# Refining a minibinder against a ribonuclease III domain

The target is a ribonuclease III domain-containing protein from [Mycoplasma] cavipharyngis.

Target sequence: MNVTQKLRNFLNNLGLHHPNNLNYYLQAITHSSYTNEINSNYPSYDRLEFLGDDLVKKIISEHLFRLPNNLSEGDMSENMNKLIQESLIAKFAREIKLDQQILVGKSIQSLSYKTLSHCFKALIAAIYLDQKGEDFVRELINKTLLTRI

Starting minibinder: MSEAQKRAVKSATKAGKNANLALVDAIELTDDPEYRKAVRKYINKHYTFMKKFKGSPEDVKKLRALVKEIMALVKEVEEYDAAAAAASGKPQ

Here is the predicted structure of the unmutated complex.
């Protein structure tokens, strides 16, 4: 099964049945060790992760603000910090099987919490750009990170 | 830009996006060093070209020519890999 078909299957299993541009997702699963190994200018997930970090925080902030228990700013900050920990995000990356999709250089023996966390955020950005909105992003974050509150 | 040119840009860039996916599938398909070198060259060429892409009629013509070259290489890689697998008895 080639990279493109594996990626389509992964997205379908997430419930994303109508991807518009698979290149967003291909970029999201590309670690810099992979692009370095093939000596390519192809972009890694780094820029997508930058965008995805903001999207995750924005969606979590909105959720915490709308909770009926009227959390203080301090409580919101404390919950945010717990929810964005790399180890927690990496746990959910593995649960959705994102770890099985990441393109890494052949020398990479295991995936760090940082790599998994960054790839998850890059996936969030890819979904946002491809689907042109936050609807599926919210659904995914609700099913993963926000289950911890 | 005219509506006809907007449609031409959309069609050509879609073909380019599909060609990029095909290049990644091709580089993962073959261990042949010359084919890997050729595929890598086109991945880089397409990426570099798209950074400069402005959607002019000339850009669209160049993109379609590049896509044609890419898809010809991808086909050649696929045929070579299939022939090598058949000769070795290894499954595809």
């Amino acid at each position: 099964m080639n990279v493109t078909q594996k990626l389509r299957n992964f997205l379908n299993n997430l419930g994303l049945h109508h991807p518009n541009n698979l290149n967003y997702y291909l970029q999201a699963i590309t670690h810099s060790s992979y692009t370095n190994e093939i000596n390519s200018n192809y972009p890694s997930y780094d820029r997508l992760e930058f965008l995805g970090d903001d999207l995750v925080k924005k969606i979590i902030s909105e959720h915490l603000f709308r909770l009926p228990n009227n959390l203080s700013e301090g409580d919101m900050s404390e919950n945010m910090n717990k929810l964005i920990q790399e180890s927690l995000i990496a746990k959910f990356a593995r649960e959705i099987k994102l770890d099985q999709q990441i393109l890494v250089g052949k020398s990479i023996q295991s995936l760090s919490y940082k790599t998994l966390s960054h790839c998850f955020k890059a996936l969030i950005a890819a979904i946002y750009l491809d689907q042109k909105g936050e609807d599926f992003v919210r659904e995914l974050i609700n099913k993963t990170l926000l289950t911890r509150i | 830009m005219s509506e006809a040119q907007k449609r031409a840009v959309k069609s050509a860039t879609k073909a380019g996006k599909n060609a990029n996916l095909a290049l990644v599938d091709a580089i993962e398909l073959t261990d042949d060093p010359e084919y890997r070198k050729a595929v890598r060259k086109y991945i880089n060429k397409h990426y570099t070209f798209m950074k400069k892409f402005k959607g002019s009629p000339e850009d669209v013509k160049k993109l379609r020519a590049l896509v044609k070259e890419i898809m010809a290489l991808v086909k050649e890689v696929e045929e070579y890999d299939a022939a090598a697998a058949a000769a070795s008895g290894k499954p595809q």

All structures here are computer models, and the binding outcomes are predictions drawn from them, not measurements.

## The binder's tail and second helix

The first step was G89S, in a loop near the binder's C-terminus, where glycine had no lasting contact with the target. Predicted affinity was essentially unchanged. Serine also stayed clear of the target, and the starting design remained the template for further substitutions.

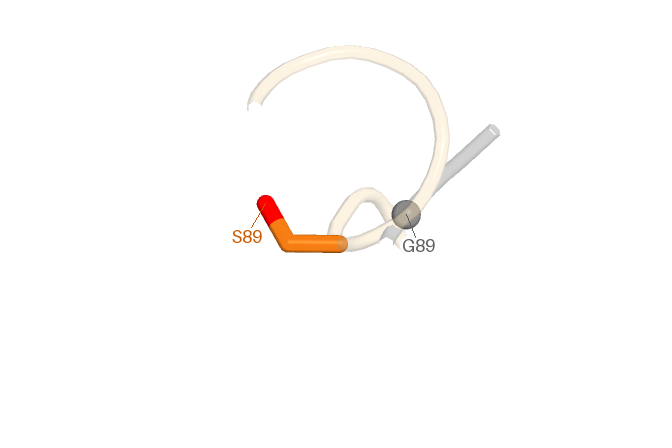
G89S, with no target residue near enough to draw; close-ups show old side chains in gray, new ones in orange and target residues in blue. In every panel, a dashed line is a polar contact in that particular model; only those that persist from model to model count as bonds in the text.

Next came R40K/I43V in helix 2. The binder's R40 had rested against target I38 and N39, and its I43 against target Y42. The predicted effect was neutral, so neither was kept. K40 still touched target I38 and hydrogen-bonded to the backbone of E37, while V43 still met Y42. Both substitutions preserved the side chain's character, which may explain the tolerance.

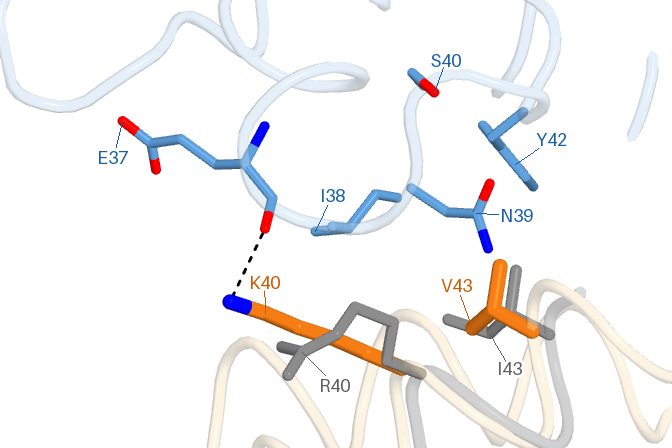
R40K/I43V beside target E37, I38, N39, S40 and Y42.

## Helix 1 and the target's tyrosines

V24F changed a helix 1 valine whose only partner was target L26. This was expected to enhance affinity, and it entered the template. The phenylalanine reached target Y34 and Y42 as well as L26, probably filling hydrophobic space that valine was too short to occupy. The binder's L21 also gained contact with target L26, and its Y47 with target Y42.

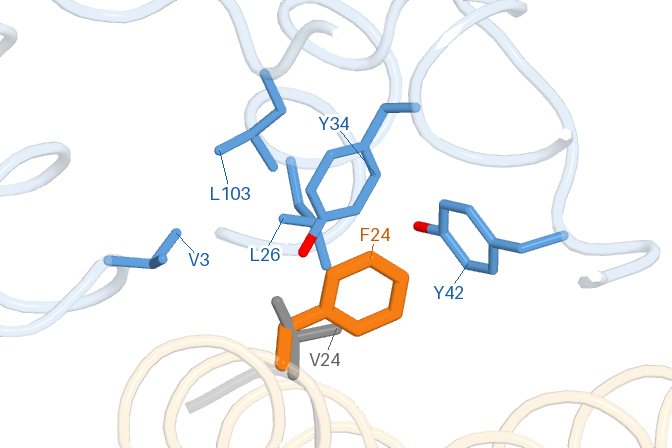
V24F among target V3, L26, Y34, Y42 and L103.

## Helix 2 and the target's 39–43 loop

Y47S replaced a binder tyrosine that lay across target N41, Y42 and P43. The variant was predicted to bind more weakly and was set aside. S47 and the neighboring binder residue T48 hydrogen-bonded to target N41, but the packing against Y42 and P43 disappeared. The new polar contacts apparently could not make up for the ring's broad surface.

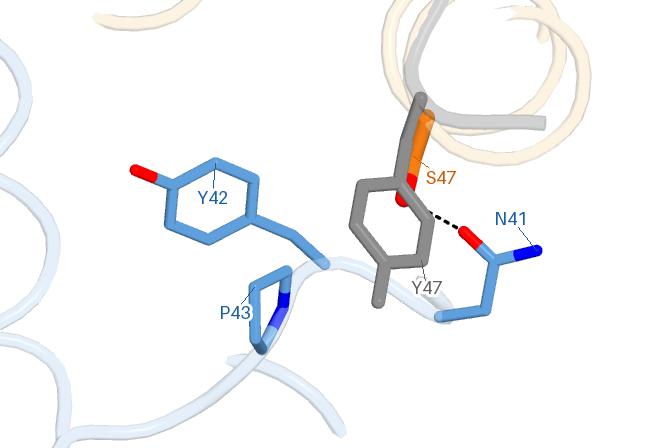
Y47S next to target N41, Y42 and P43.

A turn earlier in the helix, N44D altered a residue that touched target S40 and hydrogen-bonded to it and to the backbone of N39 and N41. The predicted effect was strongly positive, and D44 joined the template. Aspartate gave up the N39 bond, kept those to S40 and N41, and now packed against N41 too. Elsewhere, the binder's N20 gained a hydrogen bond to target Y42, while its R40 shifted from target I38 toward S40. A carboxylate is a strong acceptor for hydroxyl and backbone NH groups, which may suit this loop, though the contacts alone hardly explain so large a gain.

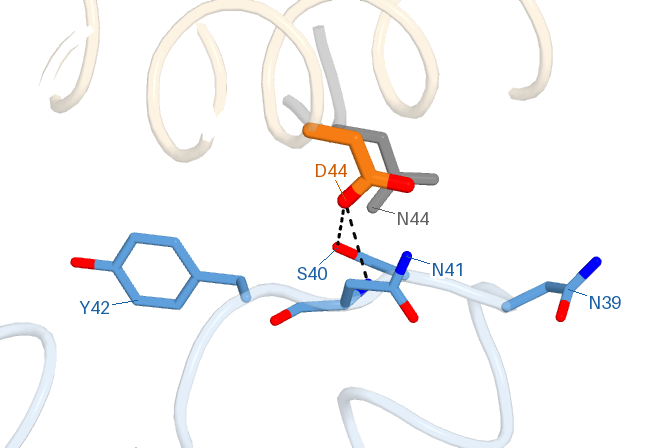
N44D with target N39, S40, N41 and Y42.

## Along helix 1

K17N/H46L changed both helices. The binder's K17 had touched target N21 and used its own backbone to hydrogen-bond to target N23, whereas H46 had no persistent partner on the target. Together the substitutions were expected to enhance affinity, and both were carried forward. N17 reproduced the lysine's contacts, L46 stayed out of the interface, and the binder's L21 regained a contact with target N23 that it had lost in the previous step. That offers little explanation, and neither substitution can be credited alone.

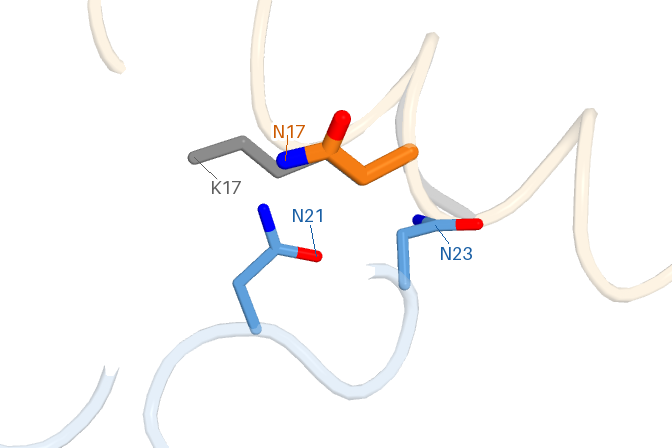
K17N beside target N21 and N23.

I27L swapped a binder isoleucine lying against target I38 for its isomer. Predicted binding stayed about level, and the template kept I27. Leucine touched target Y34 as well as I38, a reminder that an added contact need not improve a design.

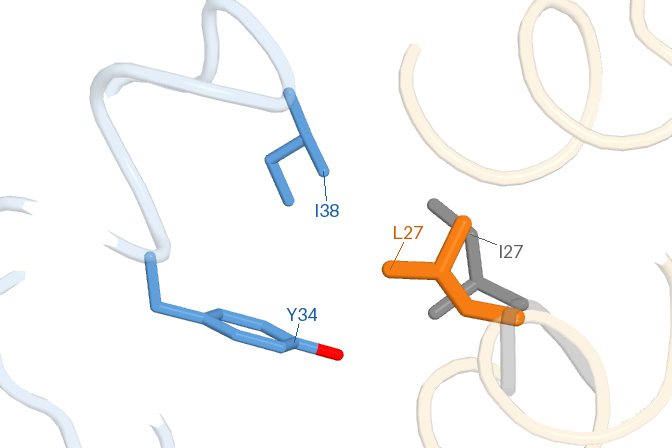
I27L near target Y34 and I38.

F24N put a small amide in place of the binder ring that met target L26, Y34 and Y42. It was expected to reduce affinity sharply and was dropped. N24 touched only L26, and the binder's L21 lost its own contact with that leucine. A short polar side chain probably left this hydrophobic patch poorly covered.

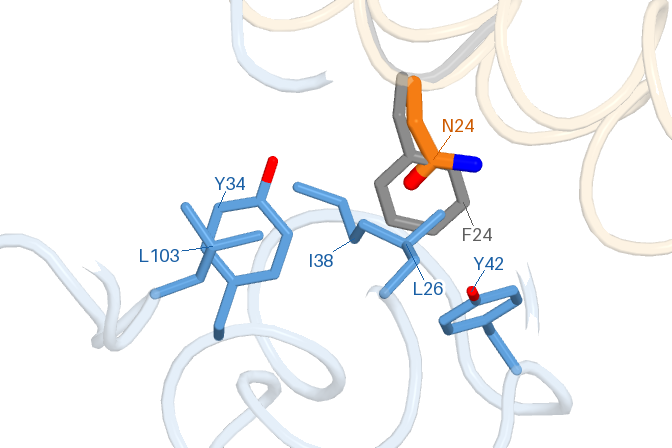
F24N surrounded by target L26, Y34, I38, Y42 and L103.

S11A lay earlier in helix 1, where serine made no sustained contact with the target. The prediction barely moved. Alanine generally favors helices, but it found no target partner either and was not adopted.

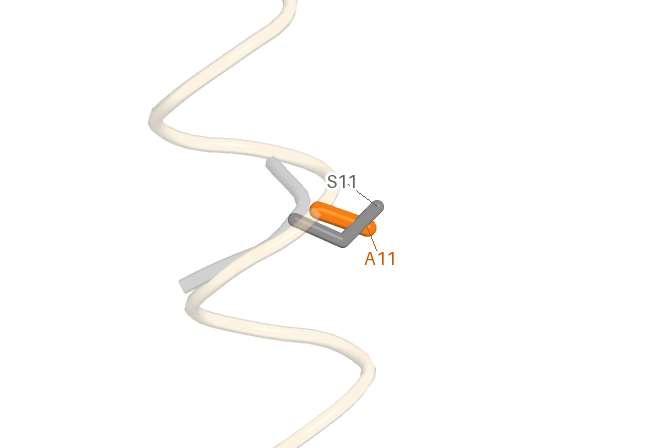
S11A, with no target residue within drawing range.

## Helix 1 and the target's N-terminal region

F24Y/D25E changed adjacent binder residues. F24 sat against target L26, Y34 and Y42, while D25 touched target N2 and hydrogen-bonded to N2, T4 and the backbone of V3 and T4. The pair was predicted to bind much more weakly, leaving the template as it was. Y24 retained the ring's partners and added target L103, but the bond from binder N20 to target Y42 vanished. E25 packed against target N2 and V3, and of the hydrogen bonds kept only that to the T4 backbone. Glutamate may have been too long for this network, or the tyrosine hydroxyl may have crowded the site; the step could not separate the two.

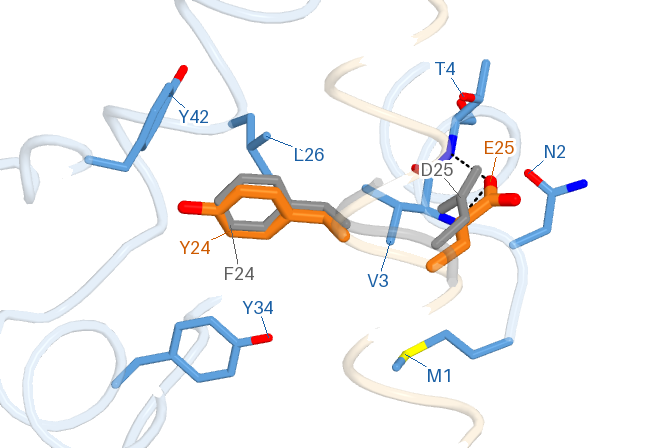
F24Y/D25E with target M1, N2, V3, T4, L26, Y34 and Y42.

L21V shortened a binder leucine nestled against target L22, N23 and L26. The predicted effect was strongly negative, so leucine stayed. Valine only grazed target T4, L22 and N23 and no longer reached L26. Its shorter, branched side chain likely left a gap that a new hydrogen bond from binder N17 to target N23 could not offset.

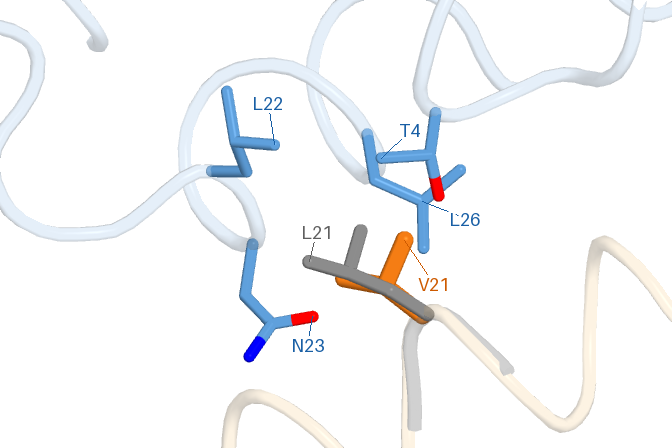
L21V facing target T4, L22, N23 and L26.

D25L exchanged the binder aspartate bonded to target N2, V3 and T4 for a nonpolar residue of similar shape. A large drop in affinity was predicted, and the substitution was discarded. Leucine still touched N2, but its side chain could form no hydrogen bonds. The binder also lost packing against target V3, N21 and I38. Aspartate often caps the exposed backbone NH groups where a helix begins, as one does at target V3 and T4, and losing that role would plausibly be costly.

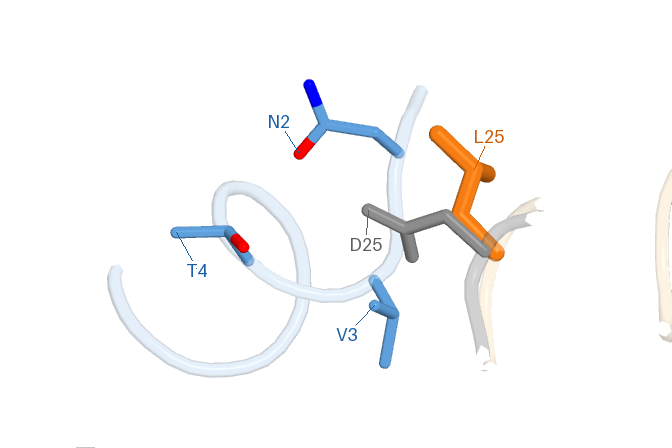
D25L beside target N2, V3 and T4.

## Around target I38 and Y42

F24L substituted an aliphatic side chain for the binder ring lying against target L26, Y34 and Y42. This variant was predicted to bind far more weakly and was not retained. Leucine reached L26 and Y34 but missed Y42, and the binder's N20 and Y47 also lost their contacts with that tyrosine. The ring therefore seemed to support its neighbors' interactions as well as its own.

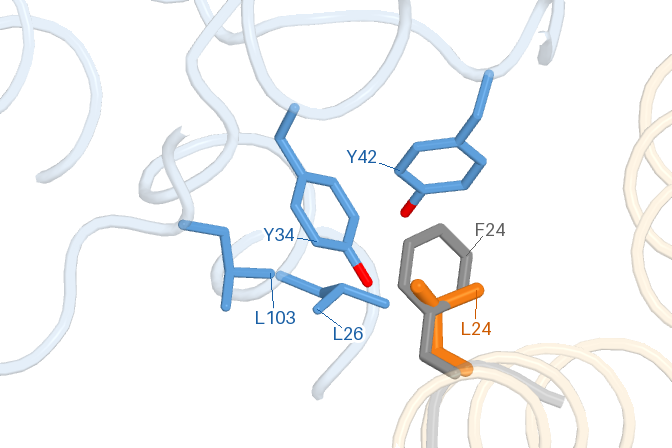
F24L among target L26, Y34, Y42 and L103.

R40V, in helix 2, removed an arginine that by now touched target N39 and S40 and hydrogen-bonded to the N39 backbone. The predicted effect was positive, and valine went into the template. V40 packed against target I38 and S40, although the binder's I27 lost contact with I38. A compact hydrophobic group may fit here at less cost than a long, flexible, charged one, consistent with the lack of gain from the earlier lysine-containing pair.

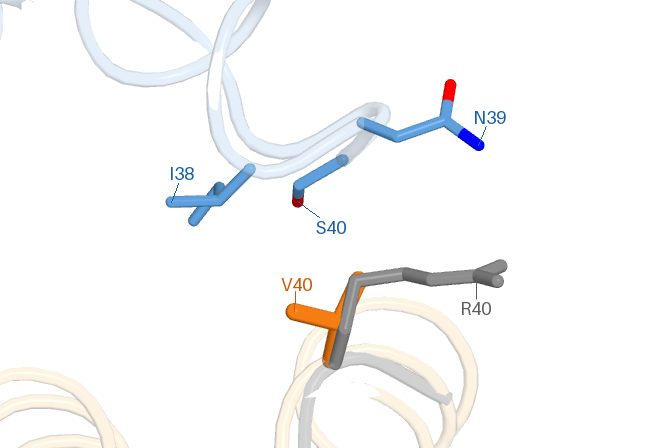
R40V next to target I38, N39 and S40.

F24I placed a branched side chain where the binder's phenylalanine spanned target L26, Y34 and Y42. It was expected to reduce affinity, and F24 remained. Isoleucine touched target V3 and L26 but neither tyrosine, and the binder's Y47 again lost target Y42. As with valine and leucine, hydrophobicity without the ring's reach appeared insufficient.

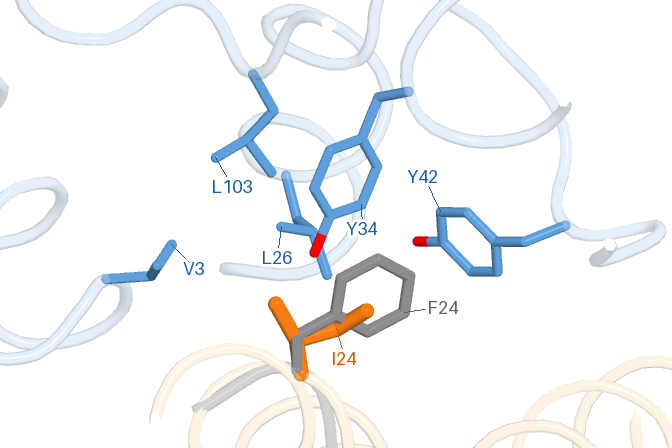
F24I with target V3, L26, Y34, Y42 and L103.

## What this target asks of a binder

The best design combined K17N/V24F/R40V/N44D/H46L. It was predicted to bind much more tightly than the starting design, with a confidently modeled interface.

Final minibinder: MSEAQKRAVKSATKAGNNANLALFDAIELTDDPEYRKAVVKYIDKLYTFMKKFKGSPEDVKKLRALVKEIMALVKEVEEYDAAAAAASGKPQ

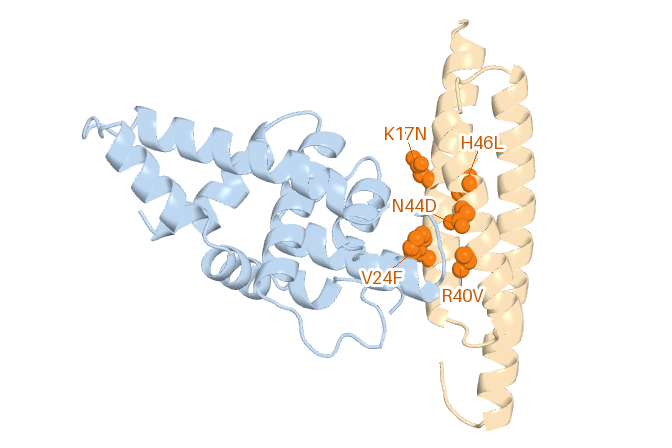
The final complex, with the target in pale blue, the binder in pale orange and side chains that differ from the start as orange spheres.

The predictions favored a hydrophobic center: phenylalanine at binder position 24, spanning target L26, Y34 and Y42, and leucine at 21, reaching target L22, N23 and L26. On helix 2, they favored tyrosine at 47 over target Y42 and P43, and a compact valine at 40 against target I38 and S40.

Around that center, they favored aspartates at binder position 25, for target N2 through T4, and at 44, for target S40 and N41. The binder's N20 and E28 also hydrogen-bonded to the target's tyrosines but were never varied, and N17 and L46 helped only as a tested pair.

The changes to avoid, by these predictions, were smaller or nonaromatic residues at binder position 24, valine at 21, serine at 47, leucine at 25, and the combination F24Y/D25E. Conservative substitutions at 27 and, as part of a pair, at 43 made little difference, as did those away from the interface at 11 and 89.